Designing a minibinder against an excinuclease

Target sequence: MRLKTWTAATALLLCALPGISQARDTALYLPFEKVVQQMLAEKKLDGSVKFYLAGVQPRGKVSVLSPNAVTNKKTNAFNKSDEAACEWALQSALLTLQDAARKANANAVTNIVSYYKKNERKDAATYECHAGAVVAGVAVKGDLSRID

Starting binder: DDDDDDDDEDELRLLEELMRQLIRIVQRQSPGEDFIRRVNRFGDEILDELDKYEEDDEDGDVSIEEMRRRFEEIAERLLRRNGYDFDFFFLLQ

Predicted structure:
């Protein structure tokens, strides 16, 4: 029988690219204040700009100087846990917001919401992160404000 | 079953695809421990530069096509500077 005549030239491609169905987008909702406190302890933030999620009331009178400041940060997650990569992405976003606030003569960023894919998500305790296998992203929007 | 439609503008999916291609190129040509360090260095540099490009854009809105083009430009520059061989069309497959 002729079953063996066609098996001699089997060549398998080992490194075929994965399709779009293998892409991962895991939504994580992680403690916001934890990251702010870590950055303060590490002197990455100096405390001159305070950060307030939407739903958290600052002490004092709030004057919005520049509304709707947006930042969208993507970070390398290769060989990191999802949480570690997400924290790096949020840290990068907070540094950008601190710089923007300083340039606007603000001392706070208020009403911070998630802005992933331009969709607002309001939560008084967590930030939204989206993690793949090798990239994580955080997008936030807030008001550059002065609190007196 | 995911009912959310995320196929018209999905930055994370694009960057996941592009980073996987970068990893593959570096892995094939930098075996062992050096591979991990190089992927992390290149990945951090590319994504940081891409974030800055996106923030500096006057229109404030970078398309998926522009994101791909800019990533490829930065990655190609870094890979050539570091002596890597690569297929120009690896990201179109």

Every structure and outcome here is a model's computed view of the interface, and none is a lab measurement.

We begin with L12F+N40A. Binder L12 rests on the target's D25, H130 and V135, while binder N40 hydrogen-bonds to target N76. Applied to the starting design, our reference, the pair is predicted to be neutral for binding. The phenylalanine also reaches target A131, G132 and A136, and the alanine bonds to N76 through its backbone. Extra contact brings no evident gain, and the reference stands.

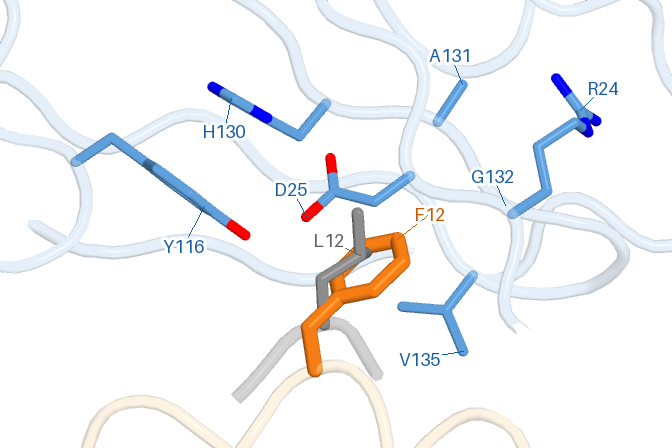
L12F beside target D25, H130 and V135, with the old side chain gray, the new one orange and target residues blue. The close-ups each come from a single predicted structure, whose polar contacts are dashed; the description keeps to bonds found in a majority of the models.

Next is D44S+D51Y+E54Q. D44 hydrogen-bonds to target N76. D51 and E54 both form salt bridges with target K74, and D51 also bonds to its backbone. If you make these replacements, predicted binding goes down sharply. The binder sits differently: serine still bonds to N76, tyrosine lies against target K74, T75 and V135, and glutamine only grazes K74. Removing three acids beside a lysine-rich strand may be the cost, though we cannot single one out.

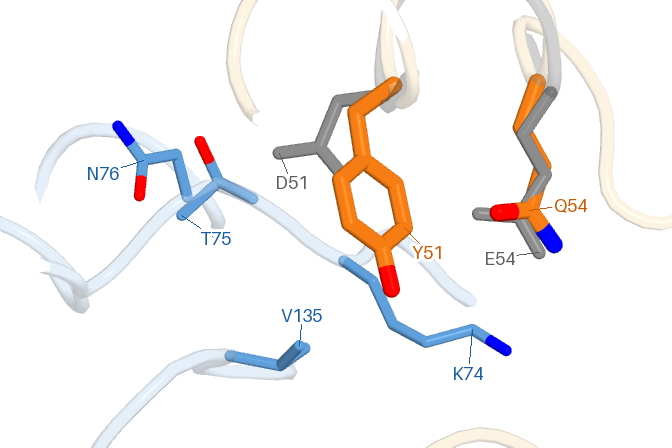
D51Y and E54Q near target K74, T75 and V135, with the old binder laid onto the new pose.

Now take E16D+R20Q. E16 hydrogen-bonds to the target backbone at A133, V134 and V135, and R20 just brushes that region. There is reason to expect that this pair makes binding stronger. Aspartate keeps those backbone bonds with a shorter side chain, while glutamine stays peripheral. A less flexible acid may be cheaper to hold in place, although either replacement could be responsible. This candidate becomes the reference.

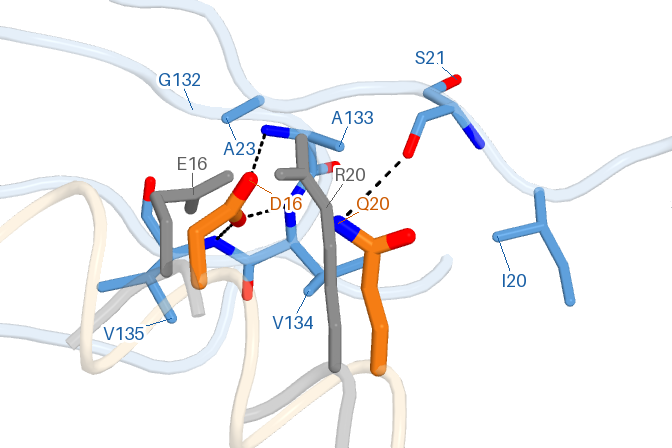
E16D and R20Q with target G132, A133, V134 and V135.

In N40Q+E55Q, we change a partner of target N76 along with E55, which bonds to target T71 and pairs with target K73. Placed in the reference, the pair leaves predicted binding about where it was. Q40 holds N76 through its backbone, and Q55 nearly lets go. The binder shifts, and its D51 trades target K74 for a salt bridge with K73, perhaps compensating. We keep the reference.

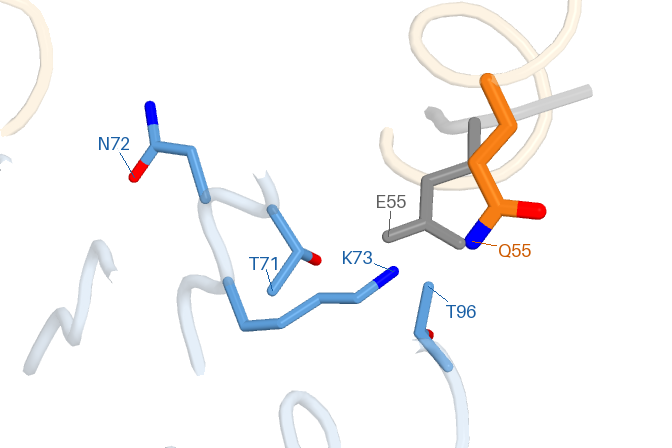
E55Q near target T71, K73 and T96.

Consider G43Q+D44R. G43 hardly meets target N76, whereas D44 hydrogen-bonds to it. Applied to this binder, the pair is predicted to be strongly detrimental. Glutamine gains bonds to target N76 and V134, but arginine finds no lasting partner, and the shifted binder loses D51's hold on target K74. Crowding at 43 or charge reversal at 44 could explain it.

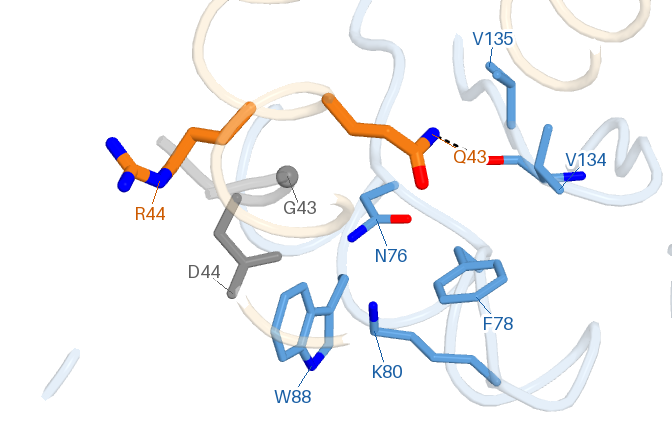
G43Q and D44R around target N76, F78 and V134.

Then comes L15W+V39S+E55A. L15 lies against target K74 and V135, V39 against target F78, and E55 engages target T71 and K73. If you make all three, predicted binding stays put. Tryptophan keeps only K74, serine still meets F78, and alanine loses contact. As the binder shifts, D51 and E54 release K74, but its M19 and Q20 settle against target V134, possibly offsetting the losses. Nothing is carried forward.

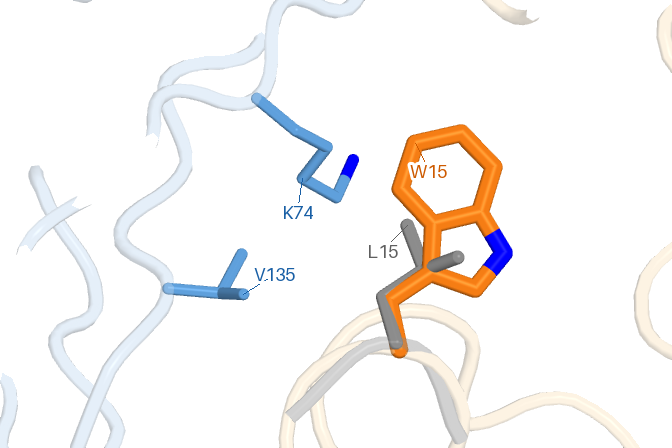
L15W beside target K74 and V135.

Our next candidate is E11L+D51G+F89L. E11 bonds to target N72, both E11 and D51 pair with target K74, and F89 is off the interface. There is reason to expect much weaker binding. Leucine merely leans on K74, neither G51 nor L89 holds the target, and binder E54 loses its salt bridge too. Stripping that lysine of polar partners is a likely cause, and glycine may also loosen the helix.

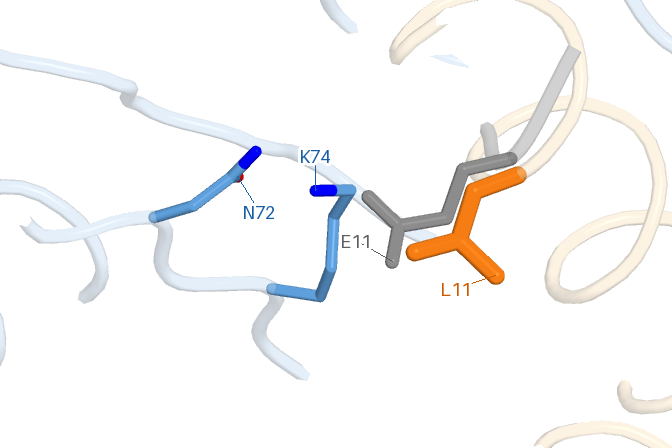
E11L beside target N72 and K74.

With E11Q+L12M+D51E, we revisit those two partners of target K74, plus the leucine resting on target D25, H130, V135 and A136. Placed in the reference, the trio shifts predicted binding unfavorably. The pose moves: Q11 hydrogen-bonds to K74, M12 leaves D25 and H130, and E51 pairs with target K73 while losing the K74 backbone. Keeping the charge at 51 may not make up for changing its reach.

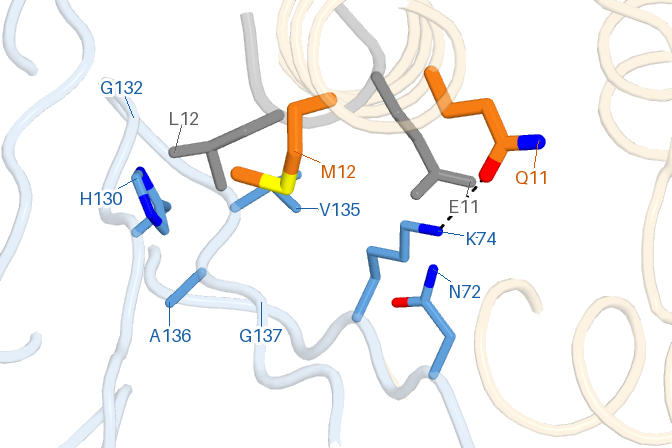
L12M and E11Q among target N72, K74, H130 and V135.

Now we try L47F+D51N+E73R. L47 lies along target K74, T75 and N76, D51 holds both the charge and the backbone of K74, and binder E73 has no stable target contact. Applied to this binder, the set is predicted to be beneficial. Phenylalanine extends to target V135, asparagine keeps the K74 backbone bond and bonds to target K73, and binder R73 stays clear. Binder E54 moves from K74 toward target T71. Fuller packing and a short polar side chain plausibly suit this strand, though the credit is shared. This is our new reference.

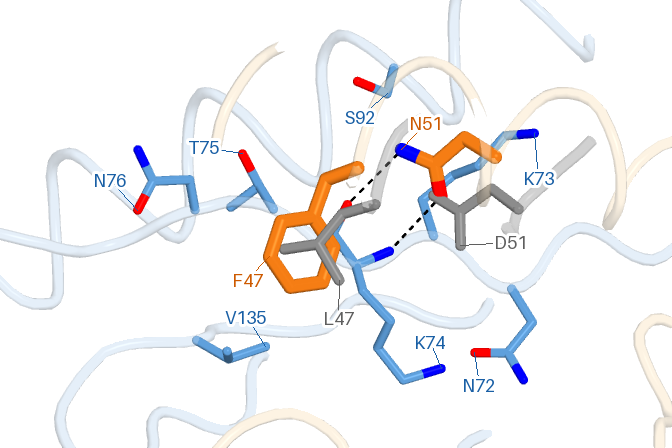
L47F and D51N along target K73, K74, T75, N76 and V135.

Next, E11W+N51E+G60N. E11 engages target N72 and K74, N51 bonds to target K73 and the K74 backbone, and G60's backbone bonds to N72. If you make these replacements, predicted binding goes down. Tryptophan only rests on K74, and N60 scarcely reaches the target. Glutamate gains a salt bridge with K73 and a bond to target S92, but again misses the K74 backbone. The new polar contacts apparently do not repay the lost ones.

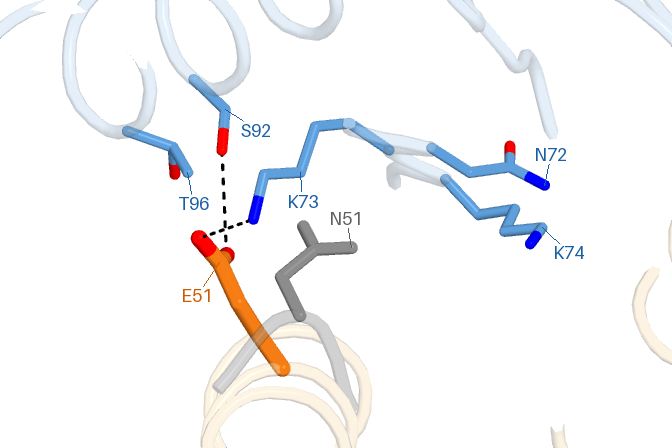
N51E near target K73, K74 and S92.

Take I36E+R41E+E54M. I36 sits against target F78 and N79, R41 has no regular target partner, and E54 grips target T71, N72 and K73. There is reason to expect binding that is neither stronger nor weaker. E36 still touches F78, E41 stays free, and methionine largely withdraws. Binder E55 takes over the bonds to T71 and N72, which may cushion the change. The reference stays.

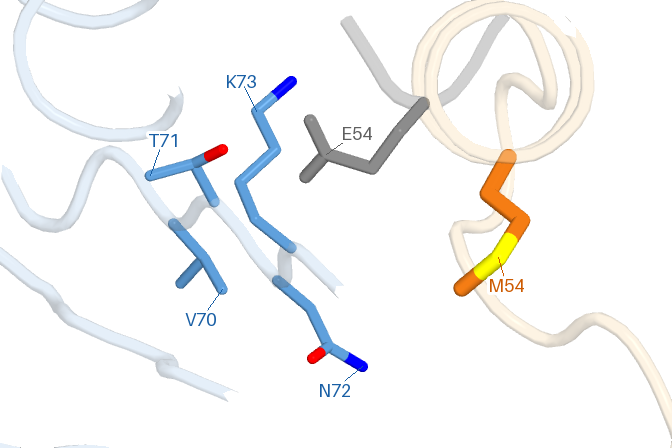
E54M beside target T71, N72 and K73.

In I25V+E58D, neither original residue keeps contact with the target. Placed in the reference, the pair leaves predicted binding essentially unchanged. The new residues also stay clear, as we might expect of conservative replacements away from the interface, and neither is kept.

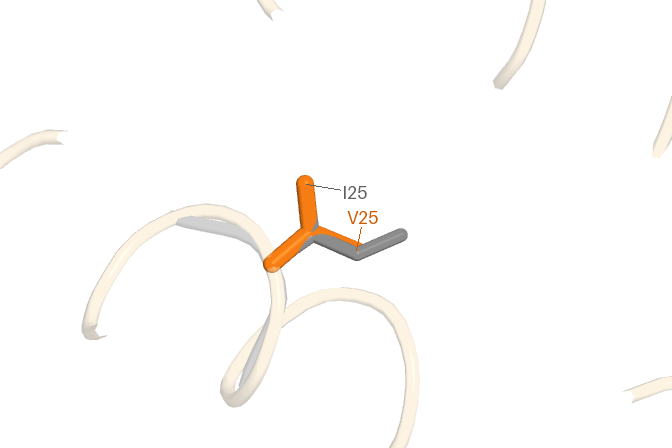
I25V, with no target residue close enough to draw.

E54M+F88H combines the glutamate on target T71, N72 and K73 with a phenylalanine outside the interface. Applied to this binder, it is predicted to be neutral. Histidine finds no target partner, methionine grazes N72, and binder E55 again steps in. We stay with the reference.

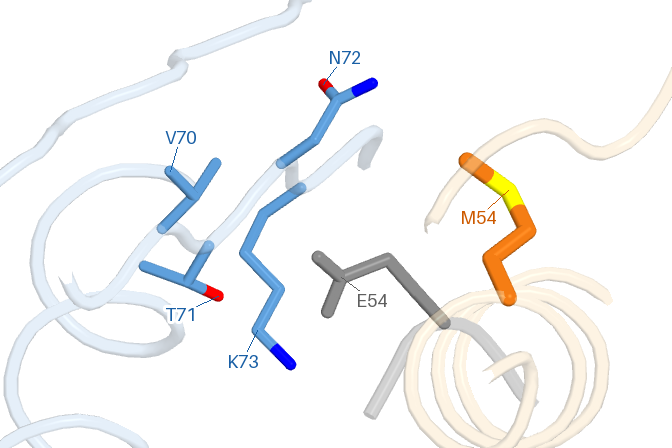
E54M with target V70, T71, N72 and K73.

Now I36E+E58D, where the isoleucine touches target F78 and N79 and the glutamate is uninvolved. If you make this pair, predicted binding holds steady. E36 keeps F78 and hydrogen-bonds to N79, while D58 stays free. Glutamate's methylenes may supply enough packing here, but we do not carry it forward.

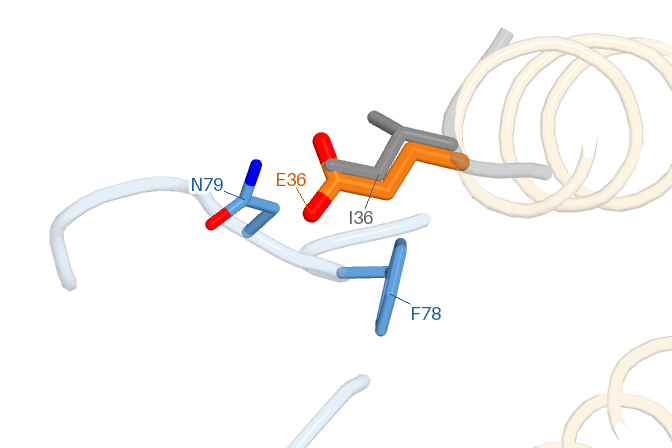
I36E beside target F78 and N79.

Q27R+E54M pairs a glutamine that has no settled target contact with that same partner of target T71 through K73. There is reason to expect little change in binding. Arginine stays off the target, and binder E55 covers T71 and N72 as methionine retreats. The reference holds.

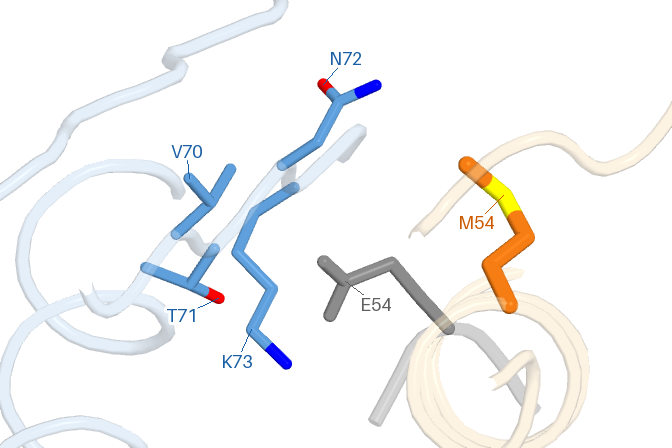
E54M near the target strand from V70 to K73.

Consider M19W+V39F+D44L. M19 rests on target V134 and V135, V39 on target F78, and D44 bonds to target N76. Placed in the reference, this set shifts predicted binding very unfavorably. Tryptophan adds bonds to N76 and V134, and phenylalanine stays on F78, but leucine only brushes target W88. Binder N40 also loses N76, and binder I36 loses F78 and N79. The bulky rings may displace their neighbors, compounding the loss of the aspartate.

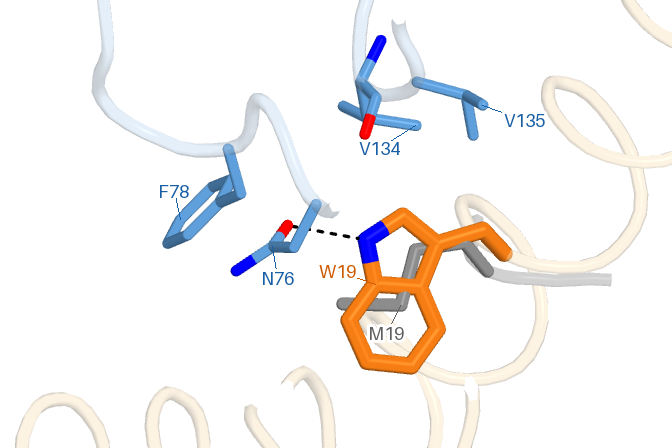
M19W among target N76, F78, V134 and V135.

In E54M+D59G, the glutamate holds target T71 through K73, and the aspartate lightly touches target V70. Applied to this binder, the pair is predicted to be neutral. Glycine loses that touch, methionine grazes N72, and binder E55 fills in once more, suggesting that these neighboring acids can substitute for each other. Neither replacement is kept.

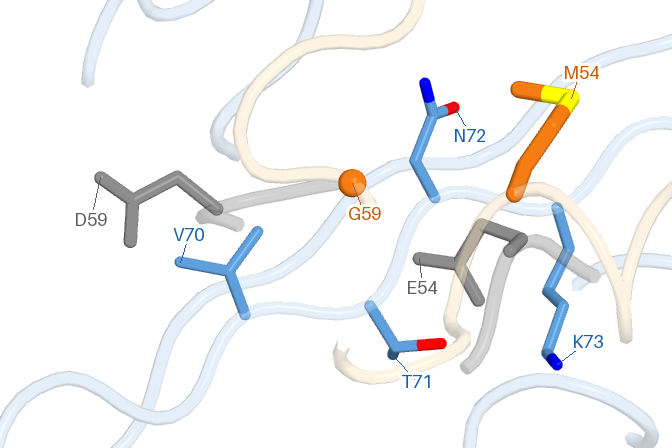
E54M and D59G near target V70, T71, N72 and K73.

The best design overall carries E16D+R20Q+L47F+D51N+E73R. It is predicted to bind better than the start, and its interface is modelled with confidence.

Final binder: DDDDDDDDEDELRLLDELMQQLIRIVQRQSPGEDFIRRVNRFGDEIFDELNKYEEDDEDGDVSIEEMRRRFERIAERLLRRNGYDFDFFFLLQ

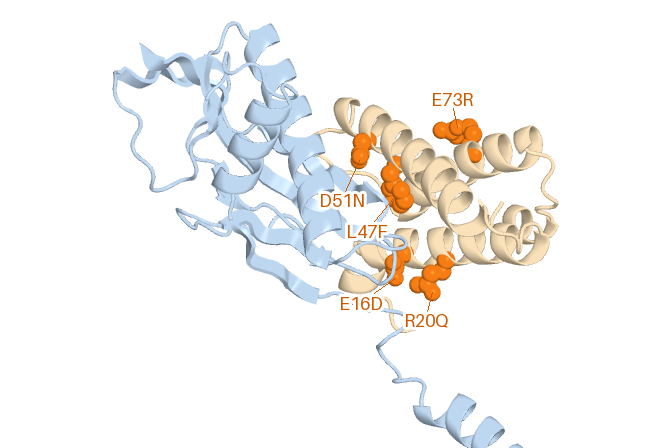
The final complex, with the target pale blue, the binder pale orange and side chains that differ from the start as orange spheres.

So what does this target want? The predictions favor short polar side chains that reach its backbone: aspartate at binder position 16 for target A133 through V135, and asparagine at 51 for target K74. Around these, they favor nonpolar packing, with binder L12, L15, M19 and F47 on target V135, and binder I23, F35 and V39 on target F78. Positions 12, 15, 36, 39 and 40 show some tolerance.

They also favor keeping binder E11 for target K74, D44 for target N76, and an acid at 54 or 55 for the strand around target T71. Every candidate that replaces E11 or D44 is predicted to bind less well, though always with other replacements present. The things to avoid, on the same shared evidence, are tyrosine, glycine or glutamate at 51, and added bulk at 19, 39 or 43 combined with the loss of D44.